# Substitutions in an antibody Fv modeled against a fish S100 protein

The target was Protein S100 from the fish group Percomorphaceae, possibly a single domain of the full protein.

Target sequence: MGESMLGAMAVLMKNFNKYAGTDGDKGSMSKKELSEMLHKEIPGMVGDKKQLDAFFTGLDGDKDGTVSFNEYIVLVGSLMMMLKEMLDE

The binder was an antibody Fv, with VH and VL each numbered sequentially along the chain shown.

Starting design: VH: EVQLVESGGGLVQPGGSLRLSCAASGFIPSISIWHWVRQAPGKGLEWVARIFTALGTTRYADSVKGRFTISADTSKNTAYLQMNSLRAEDTAVYYCAKKWRYIGTGRKDVWGQGTLVTVSS VL: DIQMTQSPSSLSASVGDRVTITCRASQDLSQYSRQRLAWYQQKPGKAPKLLIYWASTLQSGVPSRFSGSGSGTDFTLTISSLQPEDFATYYCQQNANGKMTFGQGTKVEIK

Predicted starting complex, target first:
């Protein structure tokens, strides 16, 4: 009964808020916060630290060491595309 | 390193049943695709079944549909193949294979060494 | 279902030779901007080993003498300089429809 498009979007927004700004700035995630989120929420897709650091660097377009909500949504889209690809592998 | 070990093979009469297991060891992500692939003596590779753990979706080769069931227990890092109504043509070495990807990588592919199933009177 | 046909069924070659194996699919294997075609090597008594995925991407740890090419329905595996350890059976395999359909195999024997 909880499956809806709006419900899914709300879960994604709540997930961002759960991890963003534990060090103060609620508008963005640090590399540490993003790593924590990925390990806690989707450990099945997380590799070693070196791979994750490289991925984070590519995601952080302005290179300020943080991930905005917009960049977080790009990440979620990328993960969904990886899952879609895996469906037929 | 990641390793897969199949078990449960053996000799069985036509019409019988066997359950194969494929246990993973090492660090294995819970989101992955498990396959069973078989090879009859002196023959090529024949895909049997797959399960995608993220969605629980399954697919089967036509030759086994309705007789075989693939499942996975992610808490035990193990996949299973329940084989019912076995026939002589099901005689083969059964391999399990696991495929996955981590964020930012190419795909990973690991195979077990196989378990022999012989269906004979 | 997608059918996979390899050619030749077997071949004999000498160490140092260039070897070419072809694979034809009954349907276009393009999906998600990928060619959903892989090549496997299998030695007697051993499990298959992935060589190439996405038609042309070399798996980590596989010697660079192996290469893959092709798109759509026609694909080629090339071994640029055959080595004694390349004596094996090679299979193409599609993954465009959630099944691992294999070609019938090509046995490479050293003459």
């Amino acid at each position: 009964m909880g499956e809806s498009m709006l419900g899914a979007m709300a879960v994604l927004m709540k997930n961002f808020n759960k991890y963003a700004g534990t060090d103060g700035d609620k508008g963005s995630m640090s590399k540490k916060e993003l790593s924590e989120m990925l390990h806690k929420e989707i450990p099945g897709m997380v590799g070693d630290k070196k791979q994750l650091d490289a991925f984070f660097t590519g995601l952080d377009g302005d290179k300020d060491g943080t991930v905005s909500f917009n960049e977080y949504i790009v990440l979620v889209g990328s993960l969904m595309m990886m899952l879609k690809e895996m469906l037929d592998e | 390193e990641v390793q897969l070990v199949e078990s449960g093979g053996g000799l069985v009469q036509p019409g019988g049943s066997l359950r194969l297991s494929c246990a993973a060891s090492g660090f294995i992500p819970s989101i992955s695709i498990w396959h069973w692939v078989r090879q009859a003596p002196g023959k090529g590779l024949e895909w049997v079944a797959r399960i995608f753990t993220a969605l629980g979706t399954t697919r089967y080769a036509d030759s086994v549909k309705g007789r075989f069931t693939i499942s996975a227990d992610t808490s035990k890092n193990t996949a299973y193949l329940q084989m019912n109504s076995l026939r002589a043509e099901d005689t083969a070495v059964y391999y399990c294979a696991k495929k996955w990807r981590y964020i930012g990588t190419g795909r990973k592919d690991v195979w077990g060494q196989g378990t022999l199933v012989t269906v004979s009177s | 279902d997608i059918q996979m046909t390899q050619s030749p069924s077997s071949l004999s070659a000498s160490v140092g030779d260039r070897v070419t194996i072809t694979c034809r699919a009954s349907q276009d294997l393009s999906q998600y901007s990928r060619q959903r075609l892989a090549w496997y090597q299998q030695k007697p008594g051993k499990a298959p080993k992935l060589l190439i995925y996405w038609a042309s991407t070399l798996q980590s740890g596989v010697p660079s003498r192996f290469s893959g090419s092709g798109s759509g329905t026609d694909f080629t595996l090339t071994i640029s300089s055959l080595q004694p350890e390349d004596f094996a059976t090679y299979y193409c395999q599609q993954n465009a429809n959630g099944k691992m359909t294999f070609g019938q195999g090509t046995k490479v024997e050293i003459k």

The site comprised a loop from Ile42 to Gly47, a helical patch containing Gln51, Leu52 and Phe55, and the last helix, from Leu75 to Asp88, followed by the terminal Glu89. All structures and outcomes here were computed predictions, not laboratory measurements.

Each mutant was built from, and compared with, the best design so far, called the working design. Binder residues carry a VH or VL label; unlabeled residues belong to the target.

## VH F52L and VL G98L

VH Phe52, in CDR-H2, lay against Met86 and Leu87, while the backbone of VL Gly98, in CDR-L3, hydrogen-bonded to Asp88. With both changed to leucine, recognition of the target was predicted to deteriorate. The mutant could not be placed reliably. Losing the aromatic ring or crowding the glycine's position could each have been responsible.

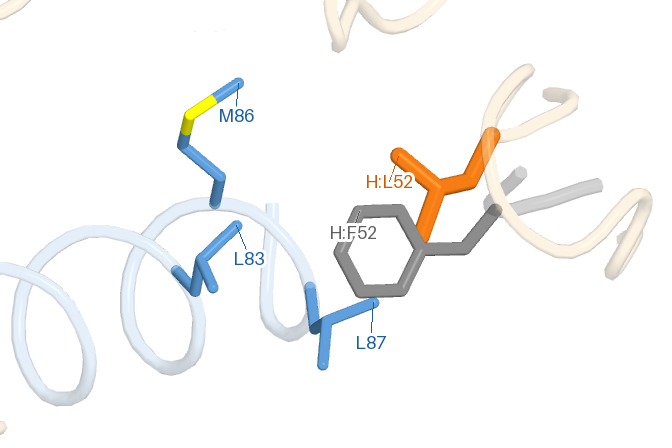
VH F52L beside Leu83, Met86 and Leu87, with the old side chain gray, the new one orange and target residues blue. Dashes in these pictures mark polar contacts in a single prediction; a bond that most other predictions lack is treated as absent in the text.

## VH F52M and VL R34D

The ring of VH Phe52 covered Met86 and Leu87, and VL Arg34, in CDR-L1, formed a salt bridge with Glu85. Relative to the working design, this mutant was a poorer predicted binder. Its position on the target was uncertain. An aspartate might have repelled Glu85, and flexible methionine might have replaced the ring poorly.

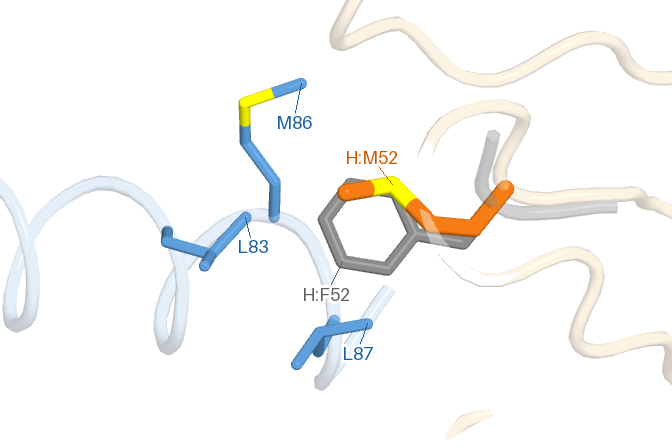
VH F52M near Leu83, Met86 and Leu87.

## VH Y102R and I103L

In CDR-H3, VH Tyr102 rested along Met45, Val46 and Gly47. VH Ile103 contacted Leu38, Met45, Phe55 and Leu79, and made a backbone hydrogen bond with Met45. When these substitutions were modeled, the complex was essentially unaffected, and they were not kept. The arginine hydrogen-bonded to the backbone of Gly44 and Val46, while the leucine retained the isoleucine's contacts and added Leu75. Both apparently did comparable jobs to the residues they replaced.

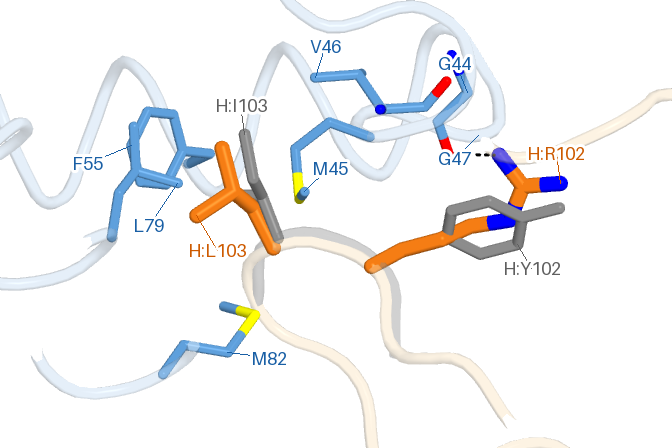
VH Y102R and I103L with Gly44 to Gly47, Phe55, Leu79 and Met82.

## VH F52I and I103G

VH Phe52 met Met86 and Leu87, and VH Ile103 sat among Leu38, Met45, Phe55 and Leu79. With these substitutions, recognition was expected to deteriorate sharply. No dependable arrangement emerged. Glycine, lacking a side chain, probably left the hydrophobic pocket empty, though the missing ring may have contributed too.

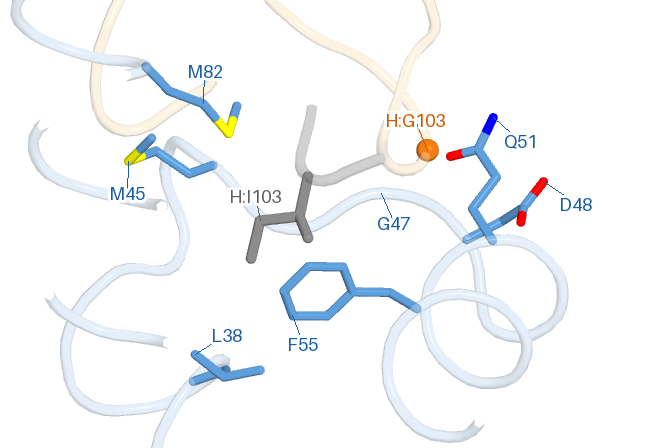
VH I103G, laid onto the earlier design's pose, near Leu38, Met45, Phe55 and Met82.

## VH R50W and R101Y

VH Arg50, in CDR-H2, hydrogen-bonded to the backbone of Leu87. VH Arg101, in CDR-H3, lay against Met82 and paired with Glu85. The two substitutions made the Fv a much poorer predicted binder, with no trustworthy placement. Bulky rings may have fitted badly, and the mutant also gave up positive charge beside an acidic helix end.

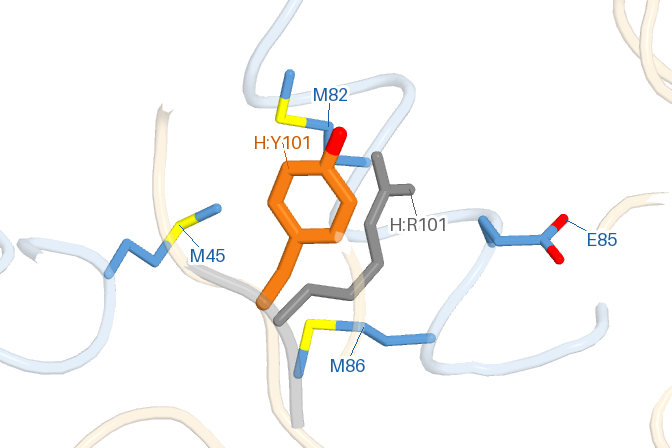
VH R101Y near Met45, Met82, Glu85 and Met86.

## VH R59Y and VL Y32Q

VH Arg59, in CDR-H2, only grazed Asp88, whereas VL Tyr32, in CDR-L1, leaned on Lys84 and Glu85. The modeled complex was about as stable after substitution, and the working design stood. The new tyrosine made no consistent contact, and the glutamine merely brushed Lys84 and Asp88. VL Gln31 lost its hydrogen bond to Asp88, but VL Arg36 gained one to that residue's backbone, perhaps compensating.

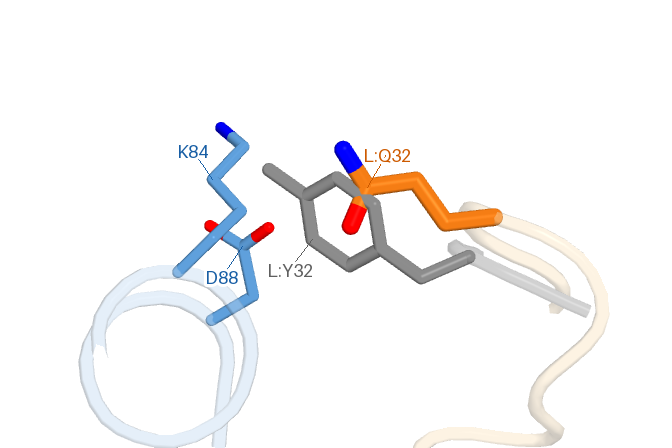
VL Y32Q near Lys84 and Asp88, with the old binder laid onto the new pose.

## VH T57D, VH Y102L and VL R36K

VH Thr57, in CDR-H2, scarcely reached Leu87, and VH Tyr102 lined Met45 to Gly47. VL Arg36, in CDR-L1, hydrogen-bonded to the Glu85 backbone and paired with Glu89. With all three replaced, recognition was predicted to improve, and this became the working design.

The aspartate settled against Leu87, as did nearby VH Leu55. The leucine at VH 102 kept the loop contacts, and the lysine formed salt bridges with both Glu85 and Glu89. Closer packing and better charge pairing plausibly helped, but no substitution could be credited alone.

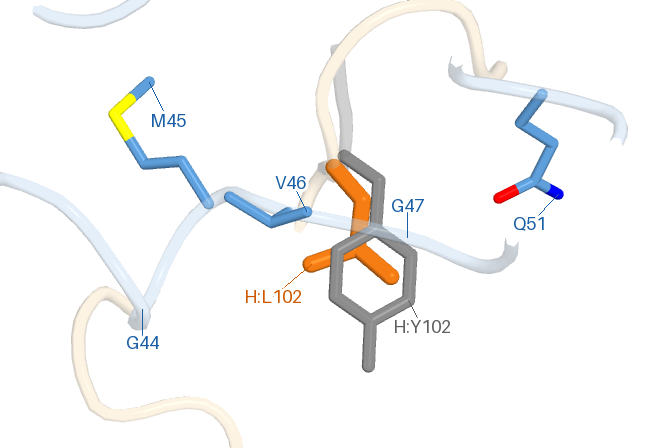
VH Y102L alongside Gly44 to Gly47 and Gln51.

## VH I28T and A54L

Neither VH Ile28, in CDR-H1, nor VH Ala54, in CDR-H2, touched the target consistently. Their substitution gave a better predicted binder, and both were carried forward. The threonine remained out of contact, while the leucine reached Leu83, which VH Ile31 ceased to lie against. A longer nonpolar side chain covering the helix was the likelier explanation, although it was never tested alone.

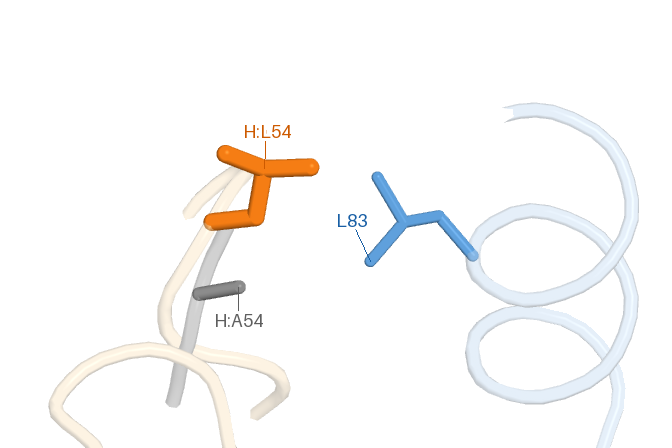
VH A54L next to Leu83.

## VH F52M, VH L102V and VL N95K

VH Phe52 spanned Met86 and Leu87, VH Leu102 followed Met45 to Gly47, and VL Asn95, in CDR-L3, met Glu89. When the substitutions were modeled, the complex was destabilized, so they were dropped. The methionine kept only Leu87, the shorter valine kept only Val46, and the lysine hardly reached Asp88 or Glu89. VL Gly98 also lost its backbone hydrogen bond to Asp88. Thinner coverage across the site probably explained the decline.

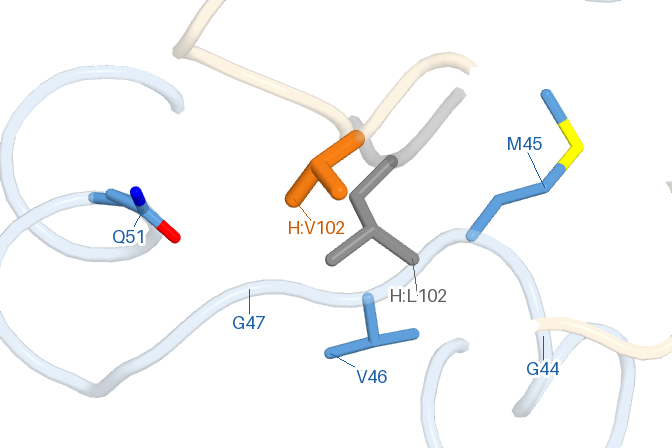
VH L102V alongside Gly44 to Gly47 and Gln51.

## VH P29S, VH R101H and VL N95S

VH Pro29, in CDR-H1, touched Gly44. VH Arg101 contacted Met82 and Met86 and paired with Glu85, and VL Asn95 touched Glu89. Recognition was expected to continue largely unaltered, and the mutant was not adopted. The VH serine added a hydrogen bond to the Gly44 backbone, the VL serine kept Glu89, and the histidine retained only Met82. A new salt bridge from VH Arg107 to Glu89 may have offset the lost one.

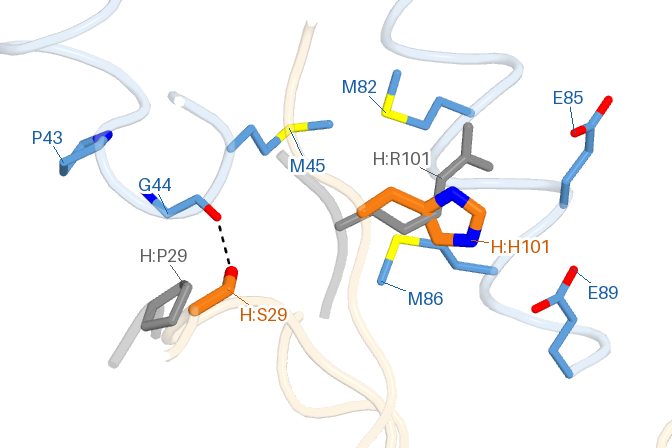
VH R101H and P29S with Pro43 to Met45, Met82, Glu85, Met86 and Glu89.

## VH T105G and VL N97H

VH Thr105, in CDR-H3, rested on Gln51, and VL Asn97, in CDR-L3, skimmed Asp88. Relative to the working design, this mutant was a better predicted binder and replaced it. Neither new residue made more than a glancing contact, so local packing did not explain the gain. The Fv may have seated differently, since VH Phe27 reached Pro43, VH Pro29 reached Met45 and VH Arg50 hydrogen-bonded to the Glu89 backbone.

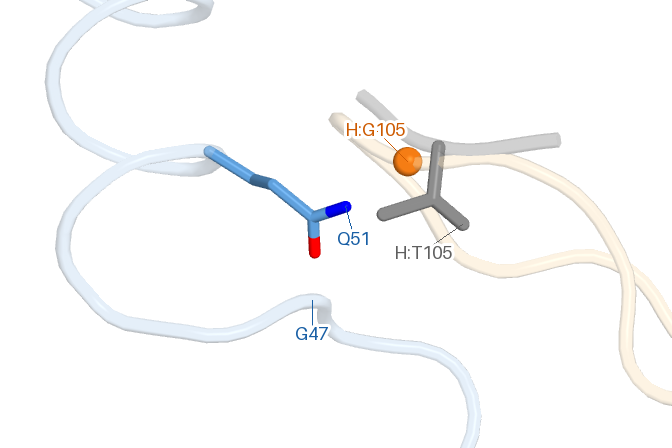
VH T105G near Gly47 and Gln51.

## VH F52V, G104L and G105S

VH Phe52 covered Met86 and Leu87. In CDR-H3, VH Gly104 lightly touched Gln51 and Phe55, and VH Gly105 brushed Gln51. The modeled complex was strongly destabilized by these substitutions. The leucine reached Phe55 and the serine stayed marginal, but the valine held only Leu87. VH Leu54 lost Leu83, and VH Arg59 lost a hydrogen bond to the Leu87 backbone. CDR-H2 seemed to have loosened, though the CDR-H3 changes could also have mattered.

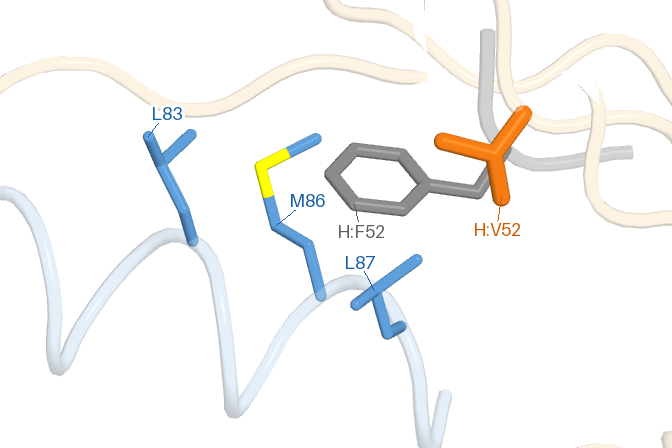
VH F52V near Leu83, Met86 and Leu87.

## VH I31A and R107P

VH Ile31, in CDR-H1, made only faint contact with Met45, Leu83 and Met86, and VH Arg107, in CDR-H3, had no lasting partner. With both replaced, predicted recognition stayed about the same, as did the working design. The alanine sat against Met45 and the proline remained out of contact. Neither original side chain appeared to contribute much here.

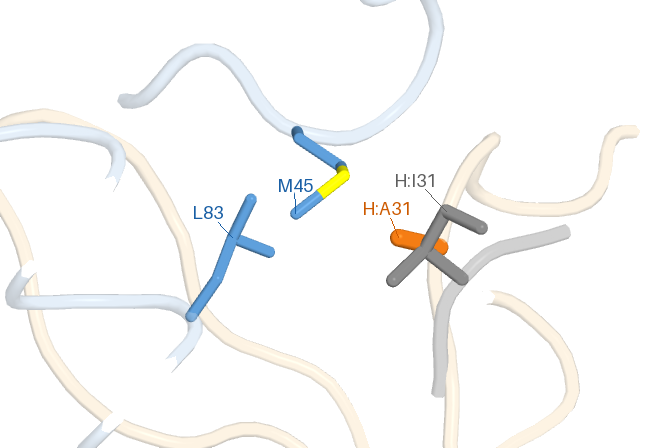
VH I31A near Met45 and Leu83.

## VH I103L, G105N and G106E

VH Ile103 contacted Leu38, Ile42, Phe55 and Leu79, with backbone hydrogen bonds to Met45 and Gly47. VH Gly105 and VH Gly106 just grazed Gln51. The substitutions yielded an equivalent predicted binder and were not retained. The leucine exchanged Leu79 for Val46 and lost the Gly47 bond, while the asparagine met Met82 and the glutamate hydrogen-bonded to Gln51. Gains and losses presumably balanced.

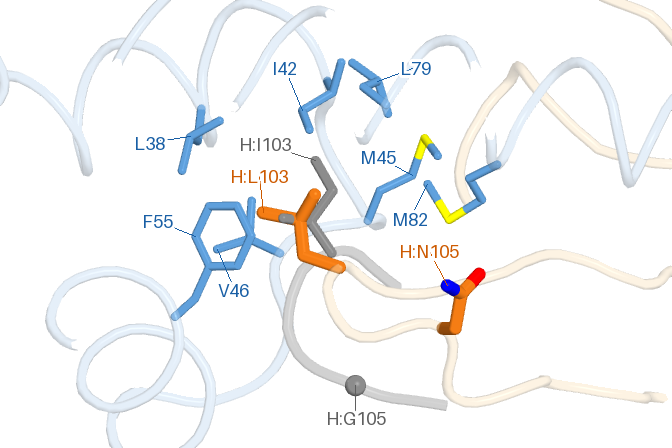
VH I103L and G105N with Leu38, Ile42, Met45, Val46, Phe55, Leu79 and Met82.

## VH G104T and D109E

VH Gly104 lay at the fringe of Gln51 and Phe55, and VH Asp109, in CDR-H3, had no regular target contact. When these substitutions were modeled, the complex was stabilized, giving a new working design.

The threonine nestled among Val46, Gln51, Leu52 and Phe55 and hydrogen-bonded to the Val46 backbone. Neighboring VH Ile103 gained Ser78 but gave up Leu38 and its Gly47 bond. The glutamate stayed out of contact, so threonine was the likelier cause: its methyl group suited the nonpolar surroundings, and its hydroxyl suited exposed backbone.

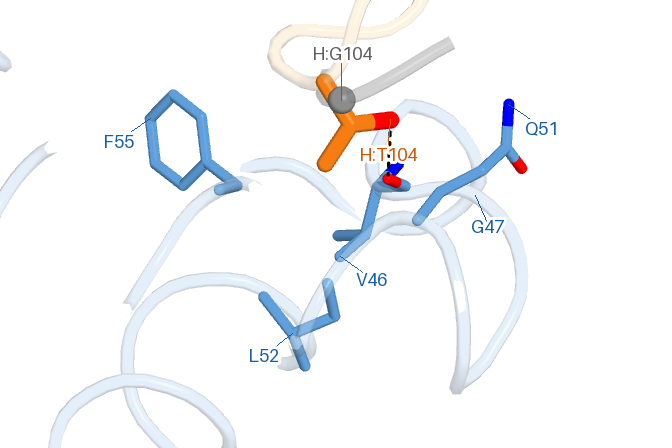
VH G104T among Val46, Gly47, Gln51, Leu52 and Phe55.

## VL K36L and N95S

VL Lys36 formed salt bridges with Glu85 and Glu89, while VL Asn95 only skirted Asp88 and Glu89. Recognition was predicted to remain much the same, and the mutant was set aside. The leucine scarcely met Glu89 and the serine remained peripheral. VH Arg59 gained a hydrogen bond to the Glu89 backbone, but the contacts did not fully explain why losing the salt bridges cost so little.

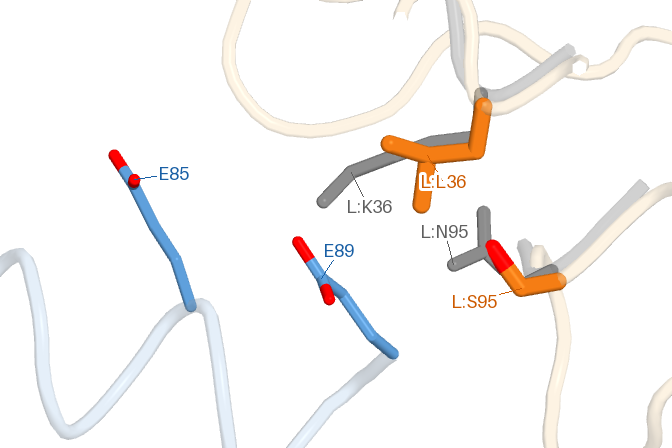
VL K36L and N95S near Glu85 and Glu89.

## The final design

The best design overall carried VH I28T, A54L, T57D, Y102L, G104T, T105G and D109E, with VL R36K and N97H. It was predicted to bind far better than the starting design, with a confidently modeled interface.

Final design: VH: EVQLVESGGGLVQPGGSLRLSCAASGFTPSISIWHWVRQAPGKGLEWVARIFTLLGDTRYADSVKGRFTISADTSKNTAYLQMNSLRAEDTAVYYCAKKWRLITGGRKEVWGQGTLVTVSS VL: DIQMTQSPSSLSASVGDRVTITCRASQDLSQYSRQKLAWYQQKPGKAPKLLIYWASTLQSGVPSRFSGSGSGTDFTLTISSLQPEDFATYYCQQNAHGKMTFGQGTKVEIK

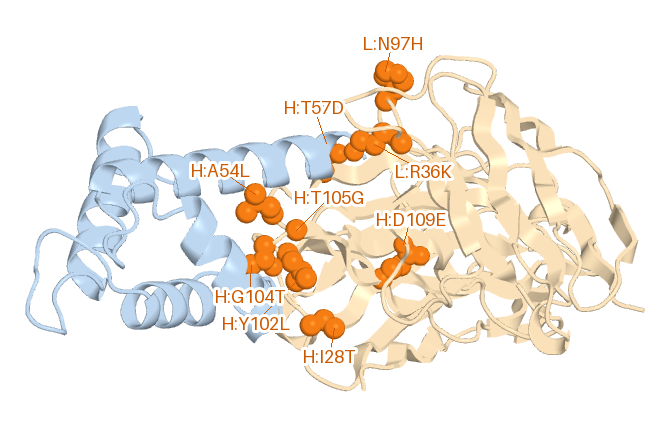
The whole final complex, with the target pale blue, the binder pale orange and side chains that differ from the start as orange spheres.

## What this target wants from a binder

The predictions favored a largely nonpolar CDR-H3 tip. Leucine at VH 102 followed Met45 to Gly47, isoleucine or leucine at VH 103 occupied the pocket around Phe55, and threonine at VH 104 combined packing with a hydrogen bond to Val46. Glycine at VH 105 accompanied a gain, although asparagine was tolerated.

Along the last helix, they favored phenylalanine at VH 52 over Met86 and Leu87, with leucine at VH 54 covering Leu83. Every mutant lacking that phenylalanine fared worse, though each carried other substitutions.

Around Glu85, Asp88 and Glu89, the favored surface was basic and rich in hydrogen-bond donors, including VH Arg50, VH Arg101, VL Arg34 and VL Lys36. Individual salt bridges were negotiable, since mutants lacking those from VH 101 or VL 36 held level.

The clearest things to avoid were removing the VH 52 ring and emptying the VH 103 pocket. Valine at VH 102, aspartate at VL 34, leucine at VL 98, and tryptophan at VH 50 paired with tyrosine at VH 101 also appeared only in poorer predicted binders, although none was tested in isolation.